Our target was an MCM winged-helix domain-containing protein from Methanobrevibacter. The site was a mostly helical patch, with exposed tyrosines at its heart and charged side chains around them.

The target sequence: MKTITKKEKKVLDQIRKFDEDYDGDIPQEVLQSELQIHEYQLYEILNSLKRKGIIEYDDNRVKLLDIKEKINTVDSKQDVIDAEIDQIEEKSIELIKSIVHDGVVPKYVLEGNLLYGPLKLSDFRMYHVVISLTNKGIIKPVLRYGEQYYRLMLTEED

The starting binder, a 66-residue minibinder: NELEEFYEFLLDMRRTSIRSYQYFMKQAIAKGDAEKMIEIKSRFVEQMSKLEKLIAEVEEEIREEQ

The two are predicted to dock like this:
């Protein structure tokens, strides 16, 4: 799930409206005129949407990317929360890499390492991380001999 | 239904939490790490208290919808 601010949603909604009319090549000045927004504010919002992988933005042209992901809208304080979650996820991946054996680890071992190991996540935060990594395809639950494991889907070396 | 699915998820959390606790407590005992043993027990007791309360609330909601 991708998370955007209310201001970003307003711009994205306009991009969606123009997408078909401009054949996926929307001039920035058209968006600026329609939204009646300062050029610099629009520039910042478009770059934020680009960094989030929602649009392509180059040479003052905007292209809506084909995303199937659900987009959740929050105010600007939520952007800080999302950044913190991404950092926790990266630390969790490194921890998981350190505990897998033949690419798998029992569910209770993985979750217990997130709770009782160096990250010391709350139970709510731990399950949020596990669900997020699963939805992103980074880990996959597997059932082996009546026991639940996680498989790490990342390649360790390049 | 969604309430029953949430209930089954909570039961799975409880089962897994107990198993995680047992595993990590055994390791702490084997190492003689008293500080870790205290930490693990404190975290588990707090977590389980909240989870059992939530499970009981969901069980009551399920009975009310029947």
């Amino acid at each position: 799930m991708k998370t955007i601010t209310k201001k970003e949603k307003k711009v994205l909604d306009q991009i969606r409206k123009f997408d078909e009319d401009y054949d996926g090549d929307i001039p920035q000045e058209v968006l600026q005129s329609e939204l009646q927004i300062h050029e610099y504010q629009l520039y910042e919002i478009l770059n934020s949407l680009k960094r989030k992988g929602i649009i392509e933005y180059d040479d003052n042209r905007v292209k809506l990317l084909d995303i199937k992901e659900k987009i959740n809208t929050v105010d600007s304080k939520q952007d800080v929360i999302d950044a913190e979650i991404d950092q926790i996820e990266e630390k969790s991946i490194e921890l998981i890499k350190s505990i897998v054996h033949d690419g798998v680890v029992p569910k209770y071992v993985l979750e217990g390492n997130l709770l009782y190991g160096p990250l010391k996540l709350s139970d709510f935060r731990m399950y949020h991380v596990v669900i997020s990594l699963t939805n992103k395809g980074i880990i996959k639950p597997v059932l082996r001999y009546g026991e639940q494991y996680y498989r790490l889907m990342l390649t360790e070396e390049d | 239904n969604e309430l029953e699915e949430f209930y089954e998820f909570l039961l799975d959390m409880r089962r897994t939490s107990i198993r995680s606790y047992q595993y990590f407590m055994k390791q702490a005992i084997a190492k003689g790490d008293a500080e870790k043993m205290i930490e693990i027990k404190s975290r588990f007791v707090e977590q389980m208290s909240k989870l059992e309360k939530l499970i009981a609330e969901v069980e009551e909601e399920i009975r009310e919808e029947q």

Every structure and outcome here was computed rather than measured, so each verdict on binding is a prediction from a modelled interface.

The binder's first helix lay along target K107, Y108 and V109, while its second met Y116, K120 and D123. Residues numbered above 100 are always the target's, and mutations are always the binder's. A script made each round's mutations on the best design so far, which I'll call the template.

## Round 1

The way I see it, R19->T + Y21->I + R43->Q was a large predicted loss for binding. No reliable pose emerged. On the binder, Y21 had only grazed Y116, but R19 had rested on Y108 and paired with E147, and R43 had hydrogen-bonded to the backbone of L115 and L121. The shorter, neutral replacements perhaps could not do those jobs.

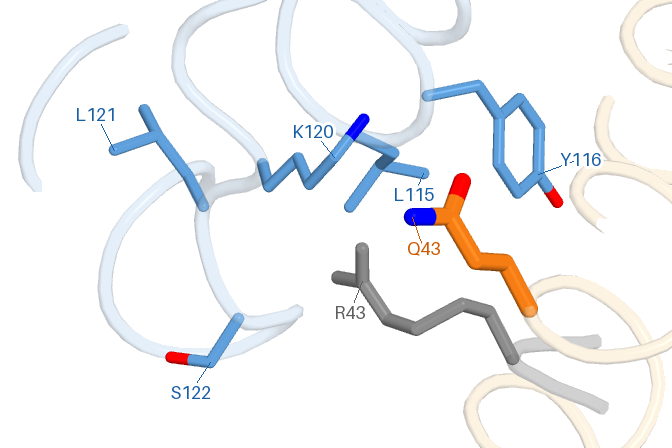
R43->Q beside target L115, Y116 and L121, with the old side chain gray, the new one orange and the target's residues blue. These views use one predicted model apiece and draw its polar contacts as dashes; some don't hold up in repeat predictions, and the text doesn't count them.

## Round 2

The Y23->I + E39->I variant was predicted to lose much of its affinity. It could not be placed with confidence. The binder had given up a ring against Y108 and V109 and a salt bridge to K120, and either might have mattered.

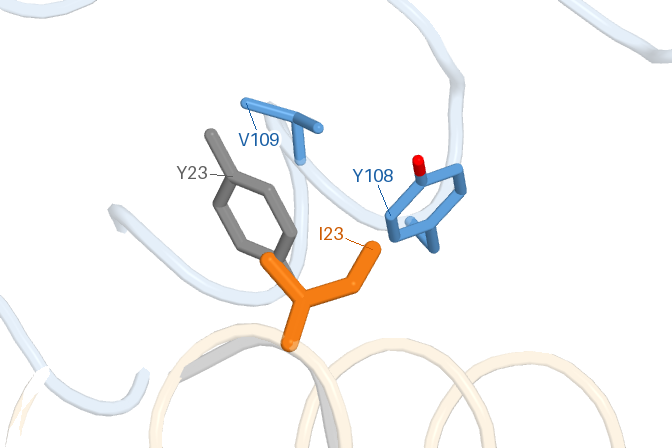
Y23->I laid onto the earlier pose, near target Y108 and V109.

## Round 3

The computed affinity conferred by M13->F + R43->L trailed the template's by far. Position 13 traded Y127 for D123 and M126. The leucine lay against Y116, but its side chain cannot donate hydrogen bonds, and those to the target backbone disappeared.

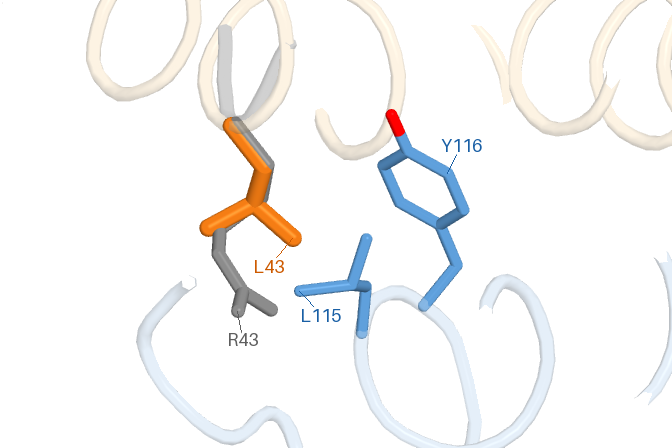
R43->L near target L115 and Y116, with the old binder laid onto the new pose.

## Round 4

One would expect F9->Q + Y23->F + E61->K to bind more tightly than the template. Binder positions 9 and 61 had no lasting target contact before or after. F23 still covered Y108 and V109, suggesting that the hydroxyl was dispensable. On the second helix, Q47 gained a hydrogen bond to Y127 and K50 a salt bridge to D123. No single mutation could take the credit, and all three went into the new template.

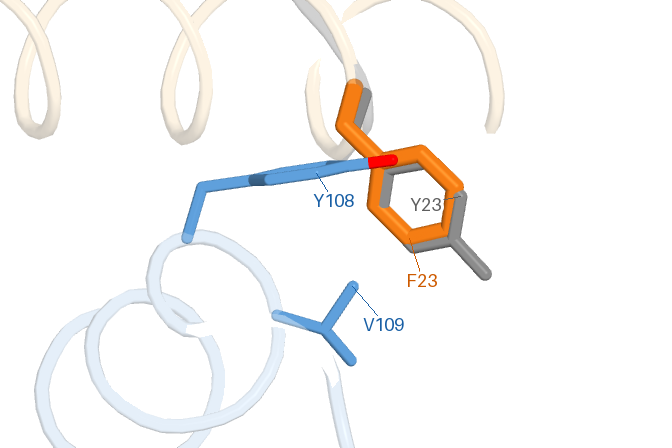
Y23->F beside target Y108 and V109.

## Round 5

In the model, D12->E + I40->F + K50->S performed worse than the template. E12 kept the bridge to K107 and F40 stayed on Y116, but serine lost the pairing with D123. Binder K36 also lost its hydrogen bond to the Y116 backbone, and Q47 its bond to Y127. That thinner polar network plausibly explained the drop.

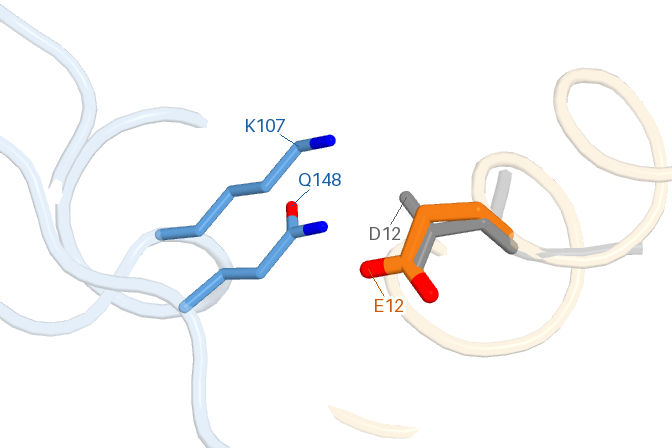
D12->E near target K107 and Q148, with the old binder laid onto the new pose.

## Round 6

I read K36->F + R43->H as a heavy predicted loss. Phenylalanine removed a like-charge clash with K120, but gave up the backbone bond and scarcely reached Y116. Histidine preserved the arginine's contacts, yet the binder shifted toward F124, and its Q47 and K50 lost their polar links to Y127 and D123.

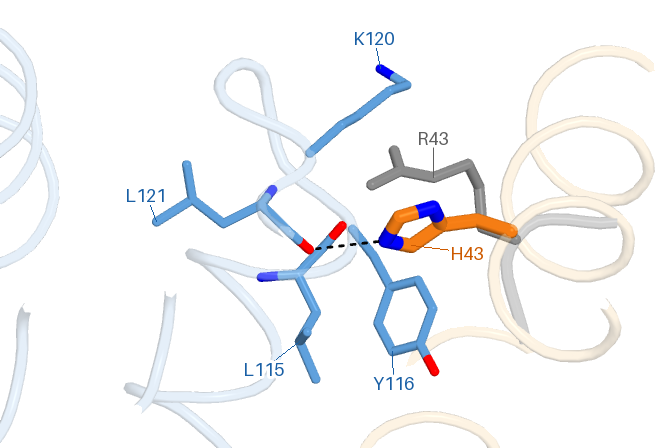
R43->H near target L115, Y116 and L121, with the old binder laid onto the new pose.

## Round 7

The M13->Y + R43->L variant was expected to lose a great deal of affinity. The binder changed position, and its new tyrosine found no stable partner where methionine had touched Y127. Leucine again kept only the packing on Y116, reinforcing the idea that this spot wanted a hydrogen-bond donor.

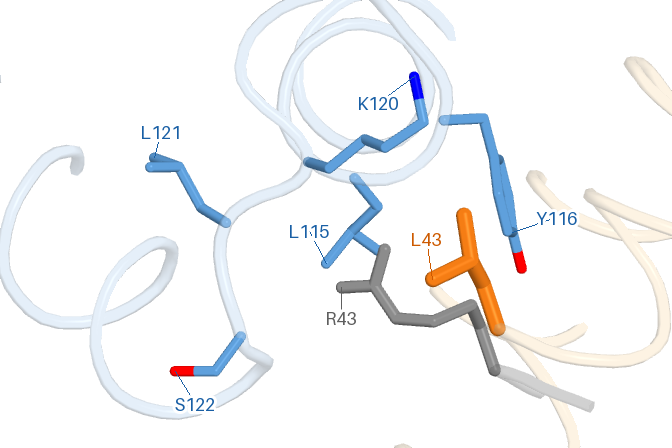
R43->L beside target L115, Y116 and L121.

## Round 8

With Y21->L + E39->D + I40->V, predicted affinity fell far below the template's. Binder L21 still brushed Y116, D39 paired with K120, and V40 sat on Y116. However, the pose moved and broke the Q47 and K50 links to Y127 and D123. Perhaps shorter side chains could reach their partners only by pulling the helix out of place.

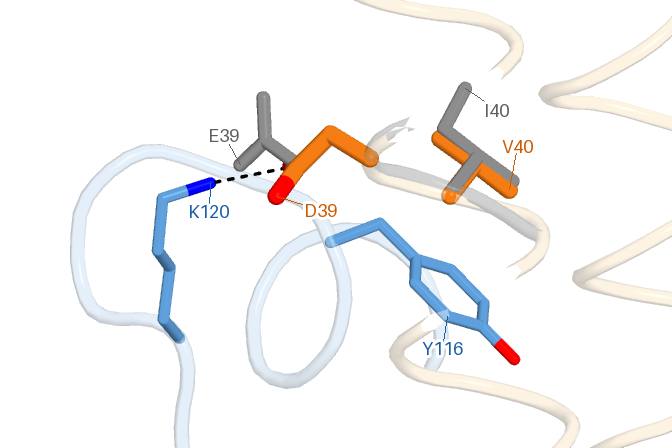
I40->V and E39->D near target Y116 and K120, with the old binder laid onto the new pose.

## Round 9

One would expect Y21->K + F24->I + K50->D to bind much more weakly. The model settled on no convincing arrangement. Binder Y21 had been marginal, but F24 had spanned G112, N113 and Y116. Losing that ring and putting an acid opposite D123 were both plausible causes.

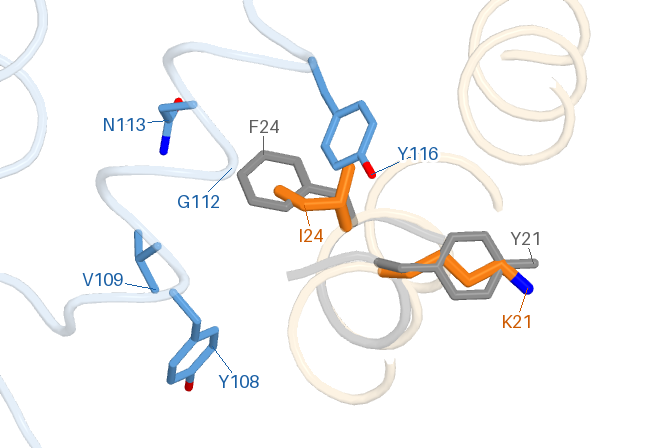
F24->I and Y21->K laid onto the earlier pose, near target G112, N113 and Y116.

## Round 10

Against the target, F6->Y + R19->K was predicted to perform better than the template. Binder position 6 made no persistent contact either way, and lysine, also long and positive, kept the packing on Y108 and the bridge to E147. The contacts did not explain the gain. Both mutations joined the template.

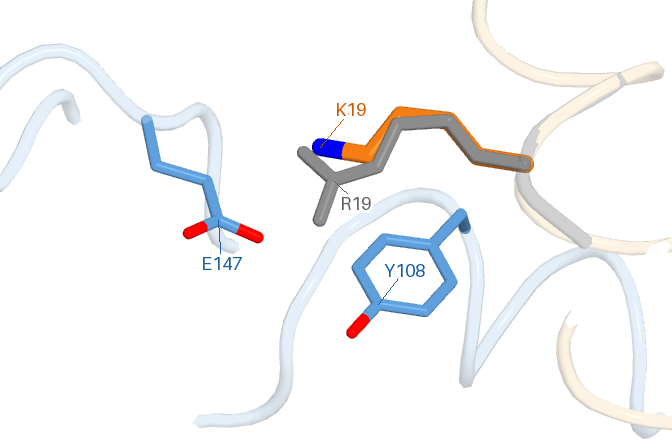
R19->K near target Y108 and E147, with the old binder laid onto the new pose.

## Round 11

To my eye, E2->S + D12->W + K19->I was a severe predicted loss. There was no trustworthy pose. Binder E2 had only skimmed target Q36 and H38, so the likelier trouble was replacing the charged partners of K107 and E147 with hydrophobic side chains.

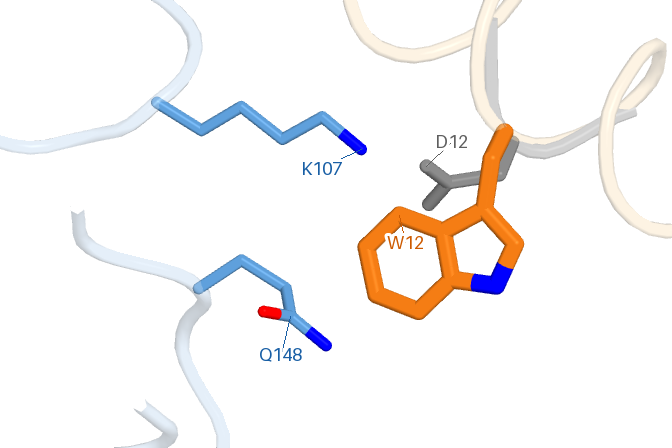
D12->W laid onto the earlier pose, near target K107 and Q148.

## Round 12

The F23->K + Q47->F variant was modelled as losing affinity sharply. Lysine still touched Y108 and V109, though a flexible chain probably covered them less well than a ring. F47 lay against D123 and Y127, but lost the glutamine's hydrogen bond. A new bond from binder T16 to E111 did not compensate.

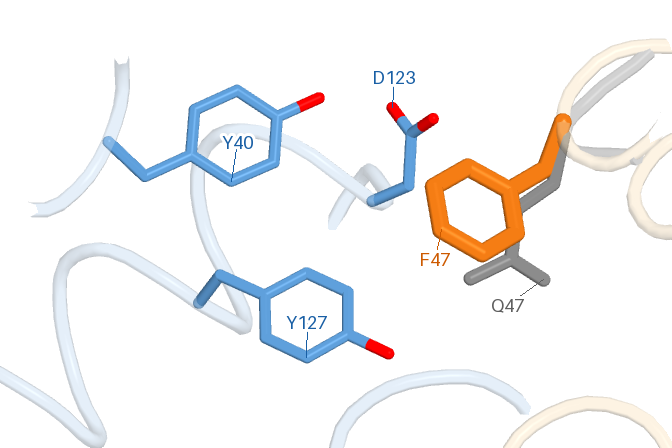
Q47->F near target D123 and Y127, with the old binder laid onto the new pose.

## Round 13

The predicted affinity from E5->R + I40->K + K50->R trailed the template's. Binder position 5 stayed out of contact, and R50 kept the bridge to D123 without lysine's packing. K40 remained on Y116, but K36 lost its backbone bond there, and F23 slipped off V109. A positive charge may have been a poor substitute for isoleucine.

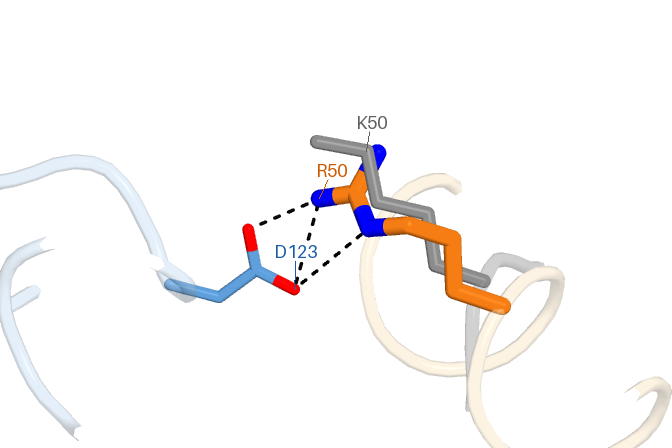
K50->R beside target D123.

## Round 14

We would expect K19->H + E39->S + I40->F to bind far less tightly. Histidine stayed on Y108 without bridging to E147, and serine lost K120. F40 still met Y116, but binder K36 again lost its backbone bond, as it had whenever position 40 grew larger.

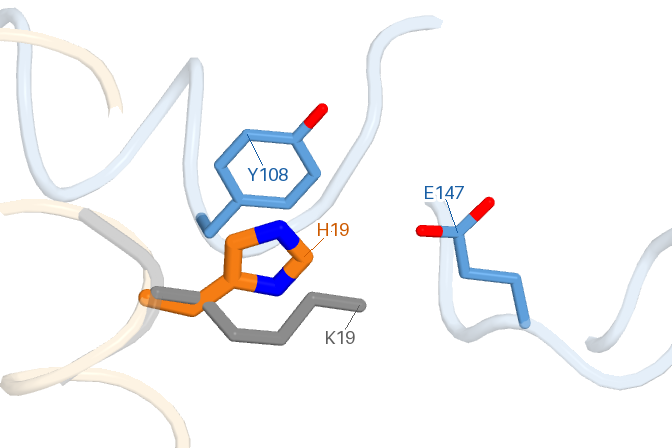
K19->H beside target Y108 and E147.

## Round 15

By prediction, E2->Y + L3->D + T16->H fared worse than the template. Histidine kept the contacts with K107 and Y108 and added Q148, while binder positions 2 and 3 ended up with no steady partner. These contacts offered no clear reason for the decline.

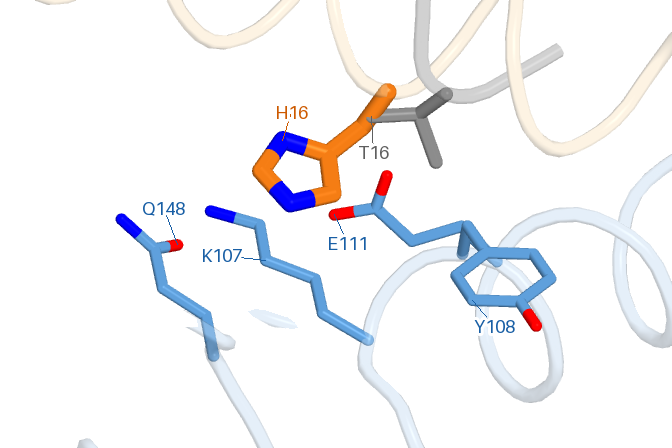
T16->H beside target K107, Y108 and Q148.

## Round 16

As I see it, F24->T + F44->V + K50->Y was a major predicted loss. No dependable pose was found. The binder had surrendered its ring over G112, N113 and Y116 and its bridge to D123. F44 had hardly met Y116, though it may have supported the binder's own fold.

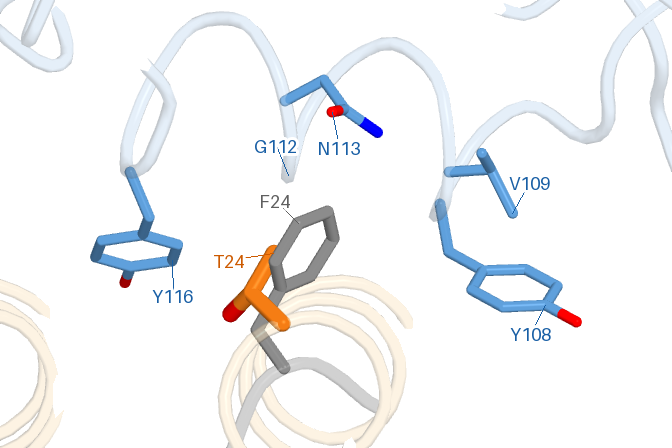
F24->T beside target G112, N113 and Y116.

## What the target wanted

The best design came from round 10 and carried F6->Y + F9->Q + R19->K + Y23->F + E61->K. It had a confidently modelled interface and was predicted to bind far better than the start.

Its sequence: NELEEYYEQLLDMRRTSIKSYQFFMKQAIAKGDAEKMIEIKSRFVEQMSKLEKLIAEVEEKIREEQ

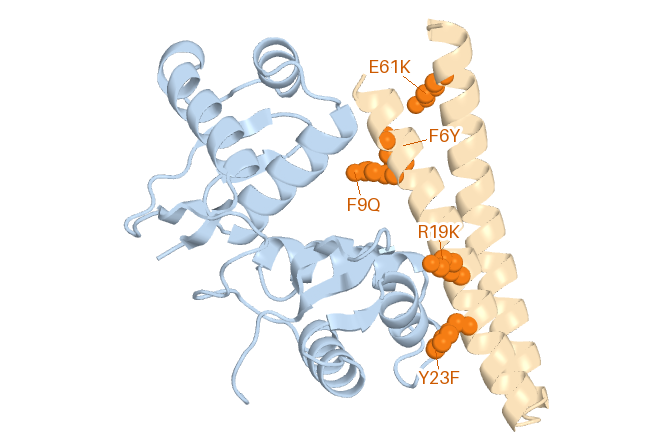
The whole final complex, target pale blue and binder pale orange, with side chains that differ from the start as orange spheres.

Because mutations always came in groups, these preferences are inferences. On the binder's first helix, the predictions favored aromatic rings at 23, against Y108 and V109, and at 24, against G112, N113 and Y116. Around them sat an acid at 12 for K107, methionine at 13 for Y127, small polar T16 and S20 along Y108, and a long positive side chain at 19 for E147.

On the second helix, they favored isoleucine at 40 on Y116, with K36 and R43 donating hydrogen bonds to the target backbone. Glutamate at 39 answered K120, glutamine at 47 bonded to Y127, and lysine at 50 paired with D123.

The predictions argued against removing either ring, neutralizing or reversing the paired charges, resizing position 40, and putting hydrophobic side chains where the target offered hydrogen bonds.